# Side-chain swaps in a nanobody against the CBM3 domain of endoglucanase A

The target is the family 3 carbohydrate-binding module (CBM3) of endoglucanase A from *Paenibacillus lautus*. The site spans several β-strands and their neighbouring loops, and the binder is a nanobody.

Target sequence: NSDLVVQYKDGDRNNATDNQIKPHFNIQNKGTSPVDLSSLTLRYYFTKDSSAAMNGWIDWAKLGGSNIQISFGNHNGADSDTYAELGFSSGAGSIAEGGQSGEIQLRMSKADWSNFNEANDYSFDGAKTAYIDWDRVTLYQDGQLVWGIEP

Starting nanobody: QVQLQESGGGLVQPGGSLRLSCAASGFTSSSYEMSWVRQAPGEGREWVSSINLDNGKPYYDDSVKGRFTIARDNVKNTLYLLMDSLKSDDTAVYYCTTNITLSDDGTIISVWGQGTQVTVSS

Predicted structure:
């Protein structure tokens, strides 16, 4: 069974900033021992619908934004042609038993700032206005899927 | 190492103006954009504005369009946020942030300043 859970909320306010995707995350450790964040990677799946390069920012993180790395990869799955991947440096430390990572506020855009259509994004759910367990954001420990359902 | 330090915050009446500054040091060619992000009391952090460092093109959250202007002085390595027509809703700690893009694989790391307080009293 998985001791780790990813919570998600849509960080985008109801305004005309549809040229950015703003998913926010929290990782909970419901297990019986600490988990080193450097062993974890998290993926958010979306459709880029273009060949433009991606940019991403950690606008804020309880862990410290400098402890989180962002990369993008290609994907071919349900409502997804791209994933954003978050990795964590050793400076991020660990999540204690019963603890959590705290907020992670990702924001991403295409290099040309063209619009996204979030309705076709596997990991998007605009109804999540508070942190809620969400299995369409996946989490890996040492490369092994430990939470969520890949598209 | 990129280091960022914000200044220029303060107390202002509604309708007033402020200019925030973000001094950058250790800046490298691996950074492509700089941003302002704010956090109001009891709220999460909210993106305000970004500027592309190569072409100078600015981007704004809808809540600040027409009122705020982002600008950069390349000679001084300083980012500015010119805030006009301030409202009580603009009360927040304002942070300057940038990304460092590592290698060709697209790995990105964010760097943050310590923030400057803006208070708009009604």
């Amino acid at each position: 069974n998985s001791d780790l859970v990813v919570q998600y909320k849509d960080g985008d306010r109801n305004n005309a900033t549809d040229n950015q995707i703003k998913p926010h995350f929290n990782i909970q450790n419901k297990g019986t021992s600490p988990v080193d964040l450097s062993s974890l990677t998290l993926r958010y799946y979306f459709t880029k619908d273009s060949s433009a390069a991606m940019n991403g920012w950690i606008d804020w993180a309880k862990l410290g934004g400098s402890n989180i790395q962002i990369s993008f990869g290609n994907h071919n799955g349900a409502d997804s042609d791209t994933y954003a991947e978050l990795g964590f440096s050793s400076g991020a430390g660990s999540i204690a038993e019963g603890g959590q990572s705290g907020e992670i506020q990702l924001r991403m855009s295409k290099a040309d700032w063209s619009n996204f259509n979030e309705a076709n994004d596997y990991s998007f759910d605009g109804a999540k206005t508070a942190y809620i367990d969400w299995d369409r954001v996946t989490l890996y420990q040492d490369g092994q899927l430990v939470w969520g359902i890949e598209p | 190492q990129v280091q960022l330090q914000e200044s220029g915050g303060g107390l202002v009446q509604p309708g007033g103006s402020l200019r925030l500054s973000c001094a950058a040091s250790g800046f490298t060619s691996s950074s492509y954009e700089m941003s302002w992000v704010r956090q109001a009391p009891g709220e999460g952090r909210e993106w305000v504005s970004s500027i592309n460092l190569d072409n100078g093109k600015p981007y704004y959250d809808d809540s600040v369009k027409g009122r705020f202007t982002i600008a950069r002085d390349n000679v001084k390595n300083t980012l500015y946020l010119l805030m006009d027509s301030l409202k009580s809703d603009d009360t927040a700690v304002y942070y300057c942030t940038t990304n460092i893009t590592l290698s060709d694989d697209g790995t990105i790391i964010s760097v943050w300043g310590q923030g400057t307080q803006v208070t708009v009293s009604s």

Numbering is sequential along each chain and follows no antibody scheme. All structures and outcomes are computed, and none is confirmed by experiment. Each trial alters the template, the best binder so far.

## N to F at position 99

In CDR3, binder N99 lies against target W57 and hydrogen-bonds to the G56 backbone. Against the template, the swap to F likely wins on predicted binding, and it is kept. F99 gives up that bond but touches target N55 and W57, while binder R45 gains a bond to the target D59 backbone. Broader packing may help in this setting.

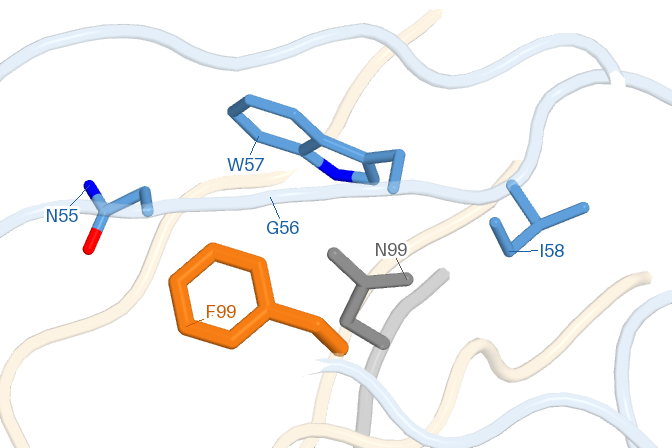
N to F at position 99, with the old side chain gray, the new one orange and target N55, G56, W57 and I58 blue. Throughout, dashed lines are the polar contacts of just the one model drawn; some don't hold up in repeat predictions, and the text doesn't count them.

## Y to M at position 59 and F to L at position 99

Binder Y59, in CDR2, rests on target W113, and binder F99 on target N55 and W57. The binder with M and L is predicted to be far weaker than the template. Both keep those partners, adding target Q20 and G56 respectively, but binder R45 loses its new bond. Losing either aromatic ring could be responsible.

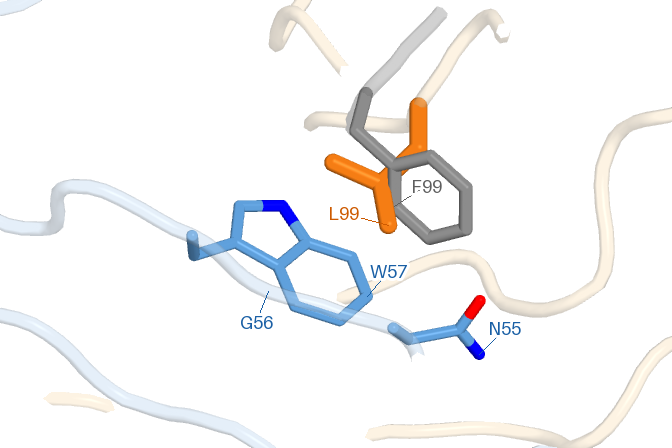
F to L at position 99, beside target N55, G56 and W57.

## S to M at position 35 and Y to F at position 59

Binder S35, in CDR1, hydrogen-bonds to target R107, while binder Y59 touches target W113. The double mutant looks like an improvement in the prediction and becomes the template. M35 reaches both target W57 and W113, and F59 adds target D112. Flexible, nonpolar methionine plausibly suits the two indole rings.

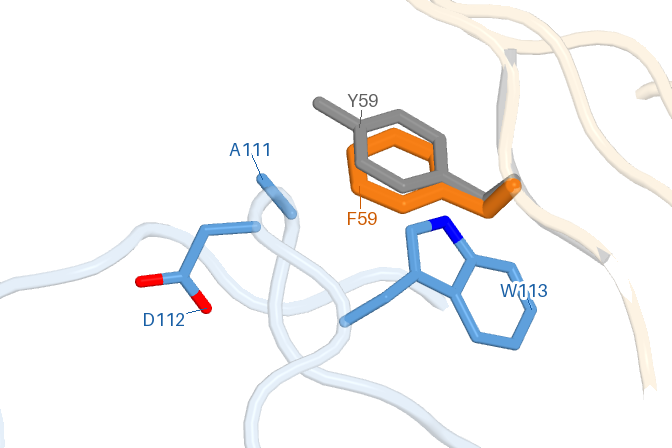
Y to F at position 59 near target A111, D112 and W113, with the old binder laid onto the new pose.

## M to S at position 35 and F to N at position 99

Binder M35 spans the two target tryptophans, and F99 meets target N55 and W57. Against the template, restoring S and N loses heavily on predicted binding. N99 hydrogen-bonds to target G56 and W57, but S35 only grazes target W57 and R107. Lost nonpolar packing is a likely cause, though this trial cannot apportion it.

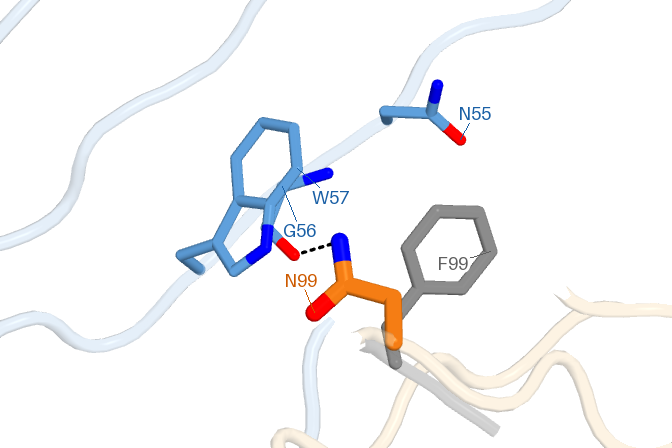
F to N at position 99, beside target N55, G56 and W57.

## F to Y at position 59

Binder F59 lies against target D112 and W113. With Y, predicted binding is comparable to that of the template, which keeps F. Tyrosine touches the same pair, so its hydroxyl seems unimportant, and the earlier joint gain probably comes from M35.

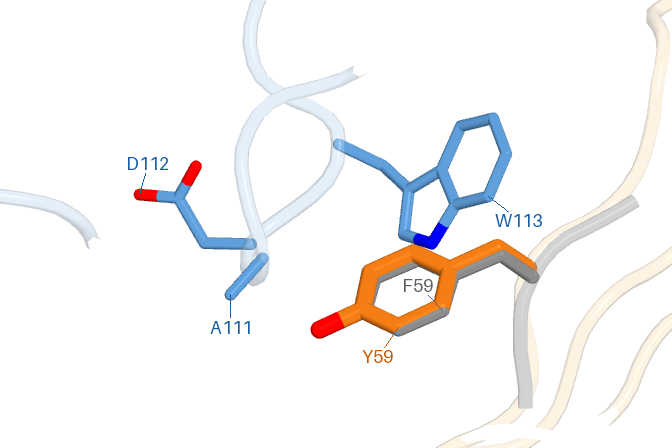
F to Y at position 59, beside target A111, D112 and W113.

## E to L at position 33

Binder E33, in CDR1, touches both target tryptophans and hydrogen-bonds to W113. In the model, the L mutant looks like a large step backward. Leucine retains both packing partners and adds target N55, but cannot accept a hydrogen bond. That polar link appears to be worth more than extra hydrophobic surface.

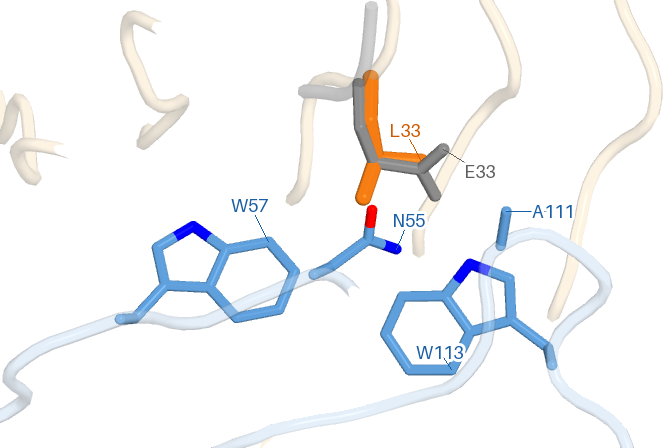
E to L at position 33, among target N55, W57, A111 and W113.

## F to H at position 59 and I to V at position 108

Binder F59 contacts target D112 and W113. In CDR3, I108 touches target I70 and F72 and pairs backbones with I70. Against the template, H and V together likely lose badly on computed binding. No reliable pose emerges, so contacts cannot explain the loss.

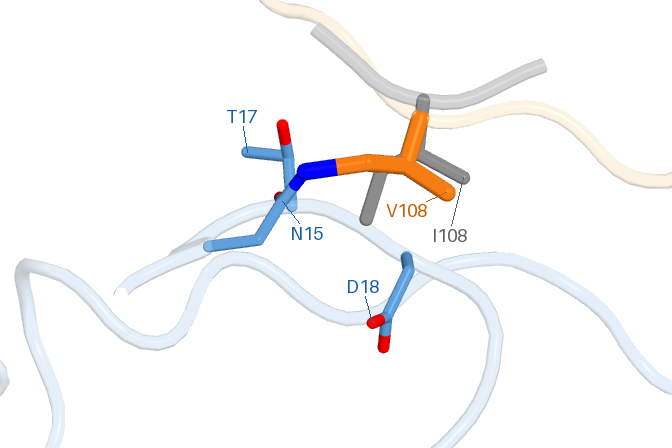
I to V at position 108, with target N15, T17 and D18 and the old binder laid onto the new pose.

## I to S at position 108 and S to T at position 110

Binder I108 sits against target I70 and F72, while binder S110 touches target W57 and bonds to the I58 backbone. The binder with both swaps is predicted to be stronger than the template and replaces it. S108 sheds the side-chain packing but keeps the backbone bond to I70, and T110 retains its predecessor's contacts. No new contact accounts for the gain.

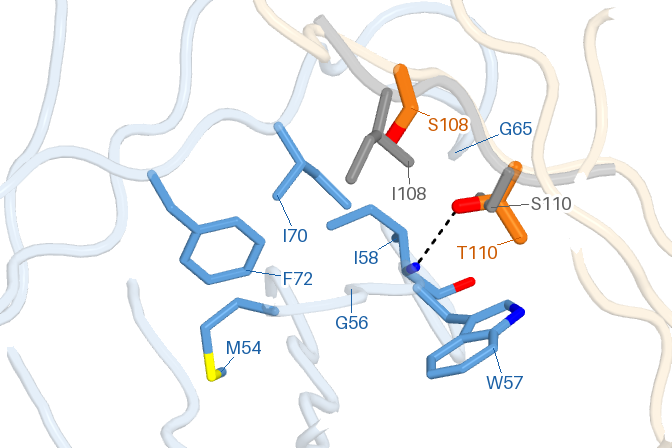
I to S at position 108 and S to T at position 110, near target W57, I58, I70 and F72.

## T to M at position 97

Binder T97, in CDR3, only brushes target W57. The M mutant looks like a step backward in predicted binding. M97 now presses against W57, but binder E33 loses its packing with both target tryptophans, suggesting that the longer chain crowds an occupied surface.

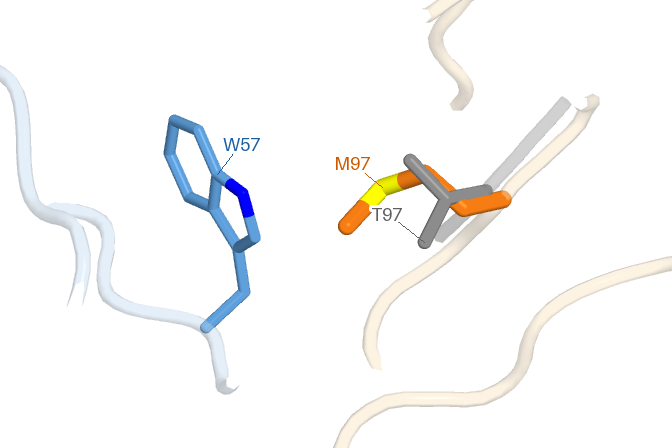
T to M at position 97, beside target W57.

## S to F at position 108 and T to N at position 110

Binder S108 and T110 bond to the backbones of target I70 and I58, and T110 also touches target W57. Against the template, F and N likely tie on modelled binding and are not adopted. F108 adds packing with target G56, I70 and F72, and N110 adds a bond to G56. Contacts lost elsewhere may offset these additions.

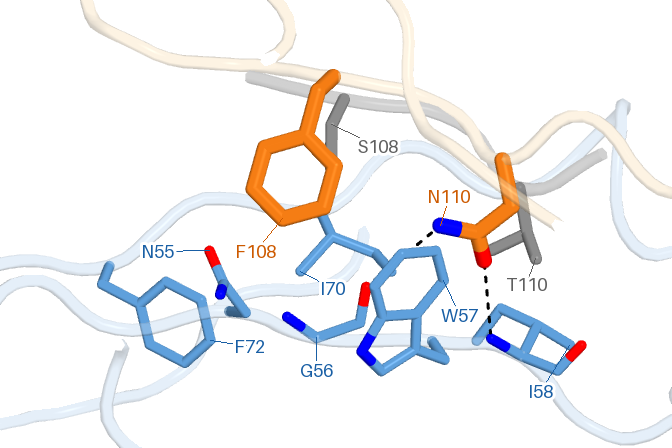
S to F at position 108 and T to N at position 110, near target G56, W57, I58, I70 and F72.

## M to V at position 35 and I to Y at position 109

Binder M35 bridges the target tryptophans, and binder I109 touches target Q69. With V and Y, the binder is expected to be far weaker than the template. Its placement is uncertain. Valine may be too short to reach both rings, but the bulky tyrosine could equally be at fault.

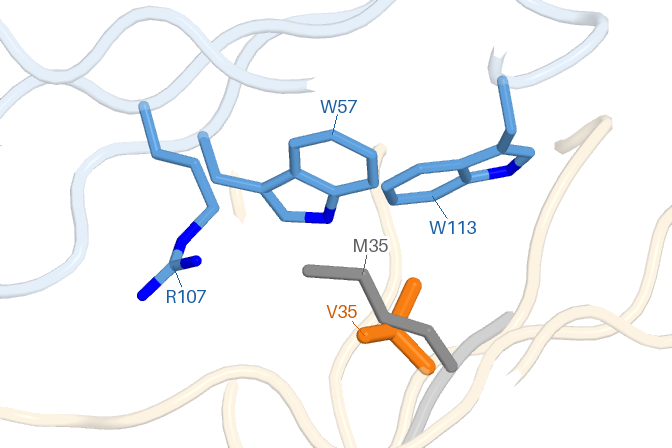
M to V at position 35, with target W57, R107 and W113.

## E to Y at position 33 and I to L at position 100

Binder E33 touches both target tryptophans and bonds to target N55 and W113, whereas binder I100 makes no consistent contact. This mutant looks like a major setback in the prediction and has no dependable pose. Losing E33 is the likelier cause, given the leucine result at position 33, although neither swap is tested alone.

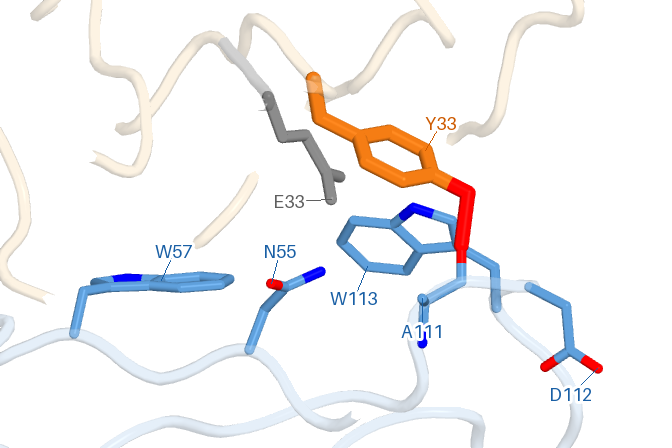
E to Y at position 33, with target N55, W57 and W113.

## F to N at position 99

Binder F99 still rests on target N55 and W57. Against the template, N likely wins narrowly on predicted binding, and it is carried forward. N99 stays against W57 and hydrogen-bonds to N55. Since the first trial favors F, the preference here seems to depend on the surrounding residues, which now include M35, S108 and T110.

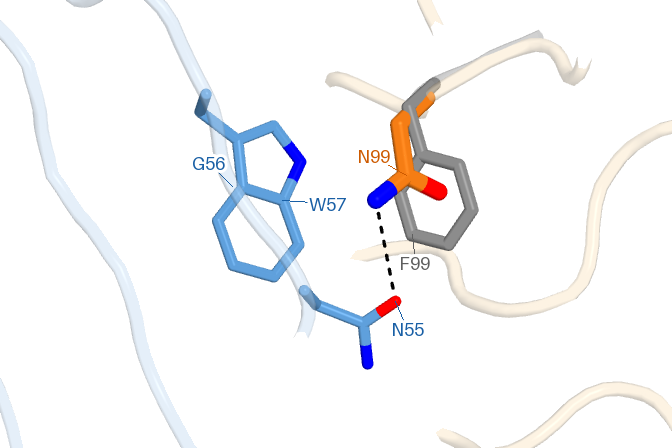
F to N at position 99, near target N55, G56 and W57.

## G to Y at position 106

Binder G106, in CDR3, scarcely reaches target I70. The binder with Y is predicted to match the template, which stays unchanged. Y106 lies against target S71 and F72 and bonds to the F72 backbone, so extra contact at this edge apparently adds little.

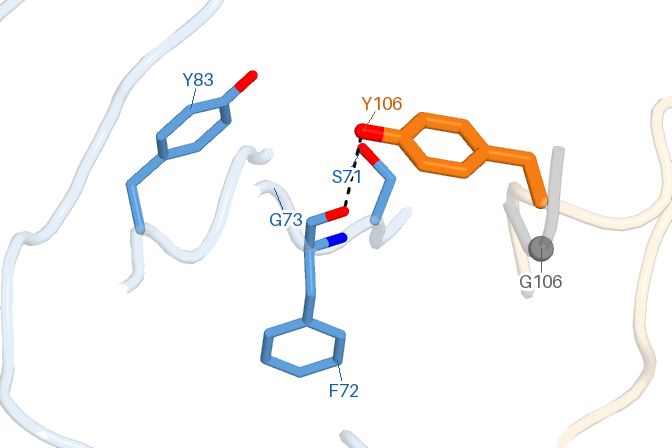
G to Y at position 106, near target S71, F72, G73 and Y83.

## F to Y at position 59 in the later template

Binder F59 continues to touch target D112 and W113. In the model, the Y mutant looks like an even exchange, and F stays. The ring keeps both partners, again suggesting that the hydroxyl is dispensable.

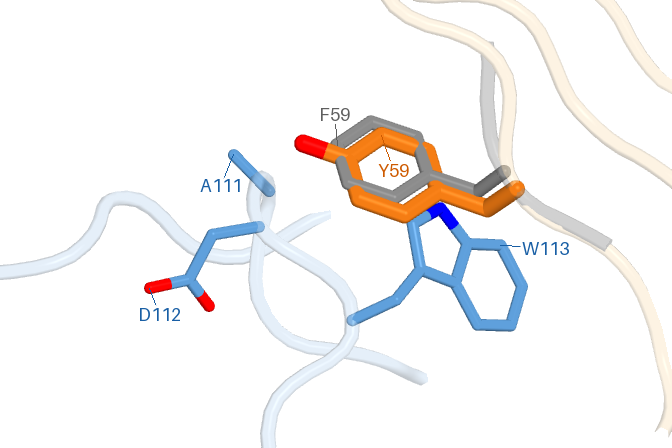
F to Y at position 59, near target A111, D112 and W113.

## T to S at position 110

Binder T110 meets target W57 and bonds to the I58 backbone. Against the template, S likely ties on predicted binding, and T is retained. Serine preserves both interactions. The methyl group thus seems minor, which points to S108 as the source of the earlier paired gain.

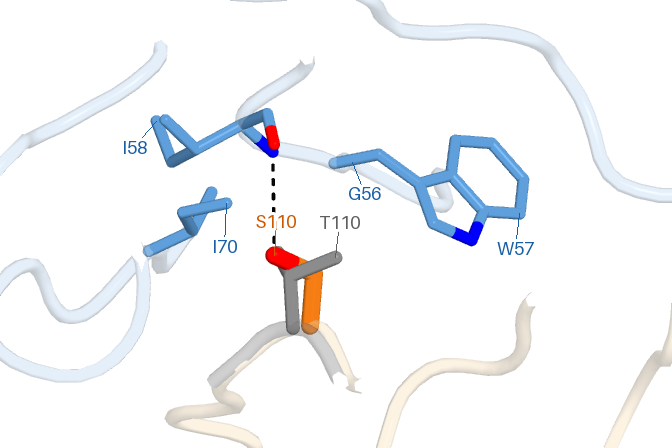
T to S at position 110, near target G56, W57, I58 and I70.

## F to Y at position 59 and T to K at position 110

Binder F59 contacts target D112 and W113, and binder T110 contacts target W57 and I58. The binder with Y and K is predicted to be much weaker than the template and cannot be placed reliably. Because Y59 alone is neutral, lysine is the probable cause, its long, charged chain perhaps unable to fit where S, T and N do.

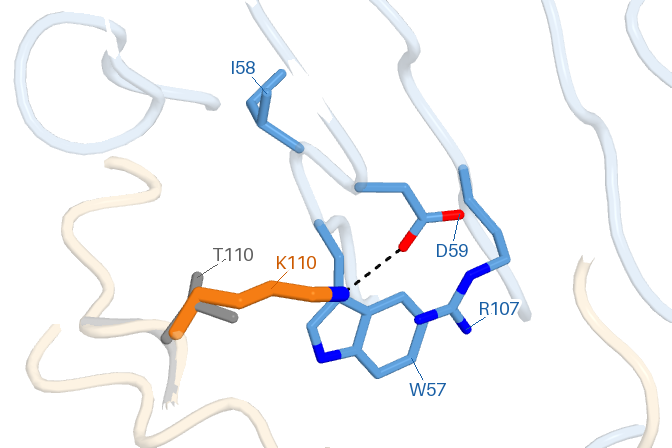
T to K at position 110, with target W57, I58, D59 and R107 and the old binder laid onto the new pose.

## The resulting design and the target's preferences

The best design carries S to M at position 35, Y to F at position 59, I to S at position 108 and S to T at position 110. Its predicted binding is far better than that of the starting nanobody, and its interface is modelled with confidence.

Final nanobody: QVQLQESGGGLVQPGGSLRLSCAASGFTSSSYEMMWVRQAPGEGREWVSSINLDNGKPFYDDSVKGRFTIARDNVKNTLYLLMDSLKSDDTAVYYCTTNITLSDDGTSITVWGQGTQVTVSS

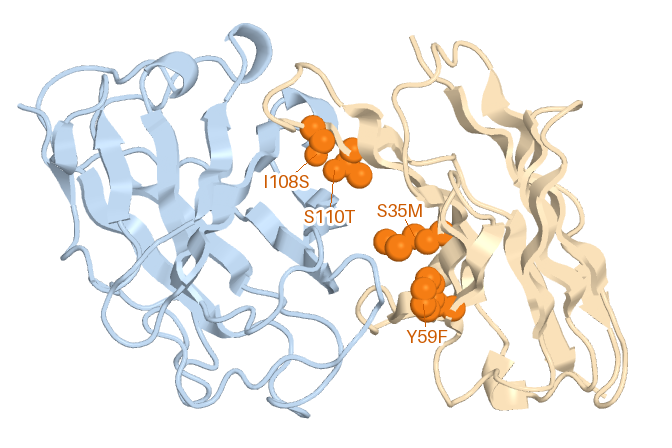
The final complex, with the target pale blue, the binder pale orange and side chains that differ from the start as orange spheres.

The predictions favor a binder organized around target W57 and W113. Binder M35 supplies nonpolar contact with both, and E33 combines packing with hydrogen bonds. Either F or Y at position 59 joins binder W47 and S50 against W113, while F or N at position 99 covers W57, depending on context.

Along the target strands, the predictions favor serine at position 108, whose backbone pairs with target I70, although F is tolerated alongside N110. Position 110 suits a small, neutral polar residue that bonds to the target I58 backbone. Binder L102, T107 and I109 meet target Q69, and framework R45 and W112 meet target D59.

The predictions disfavor replacing E33 with a hydrophobic residue, placing methionine at position 97 or placing lysine at position 110. Paired swaps also caution, less directly, against shortening M35 or using M or H at position 59. Additional contacts alone do not ensure better predicted binding.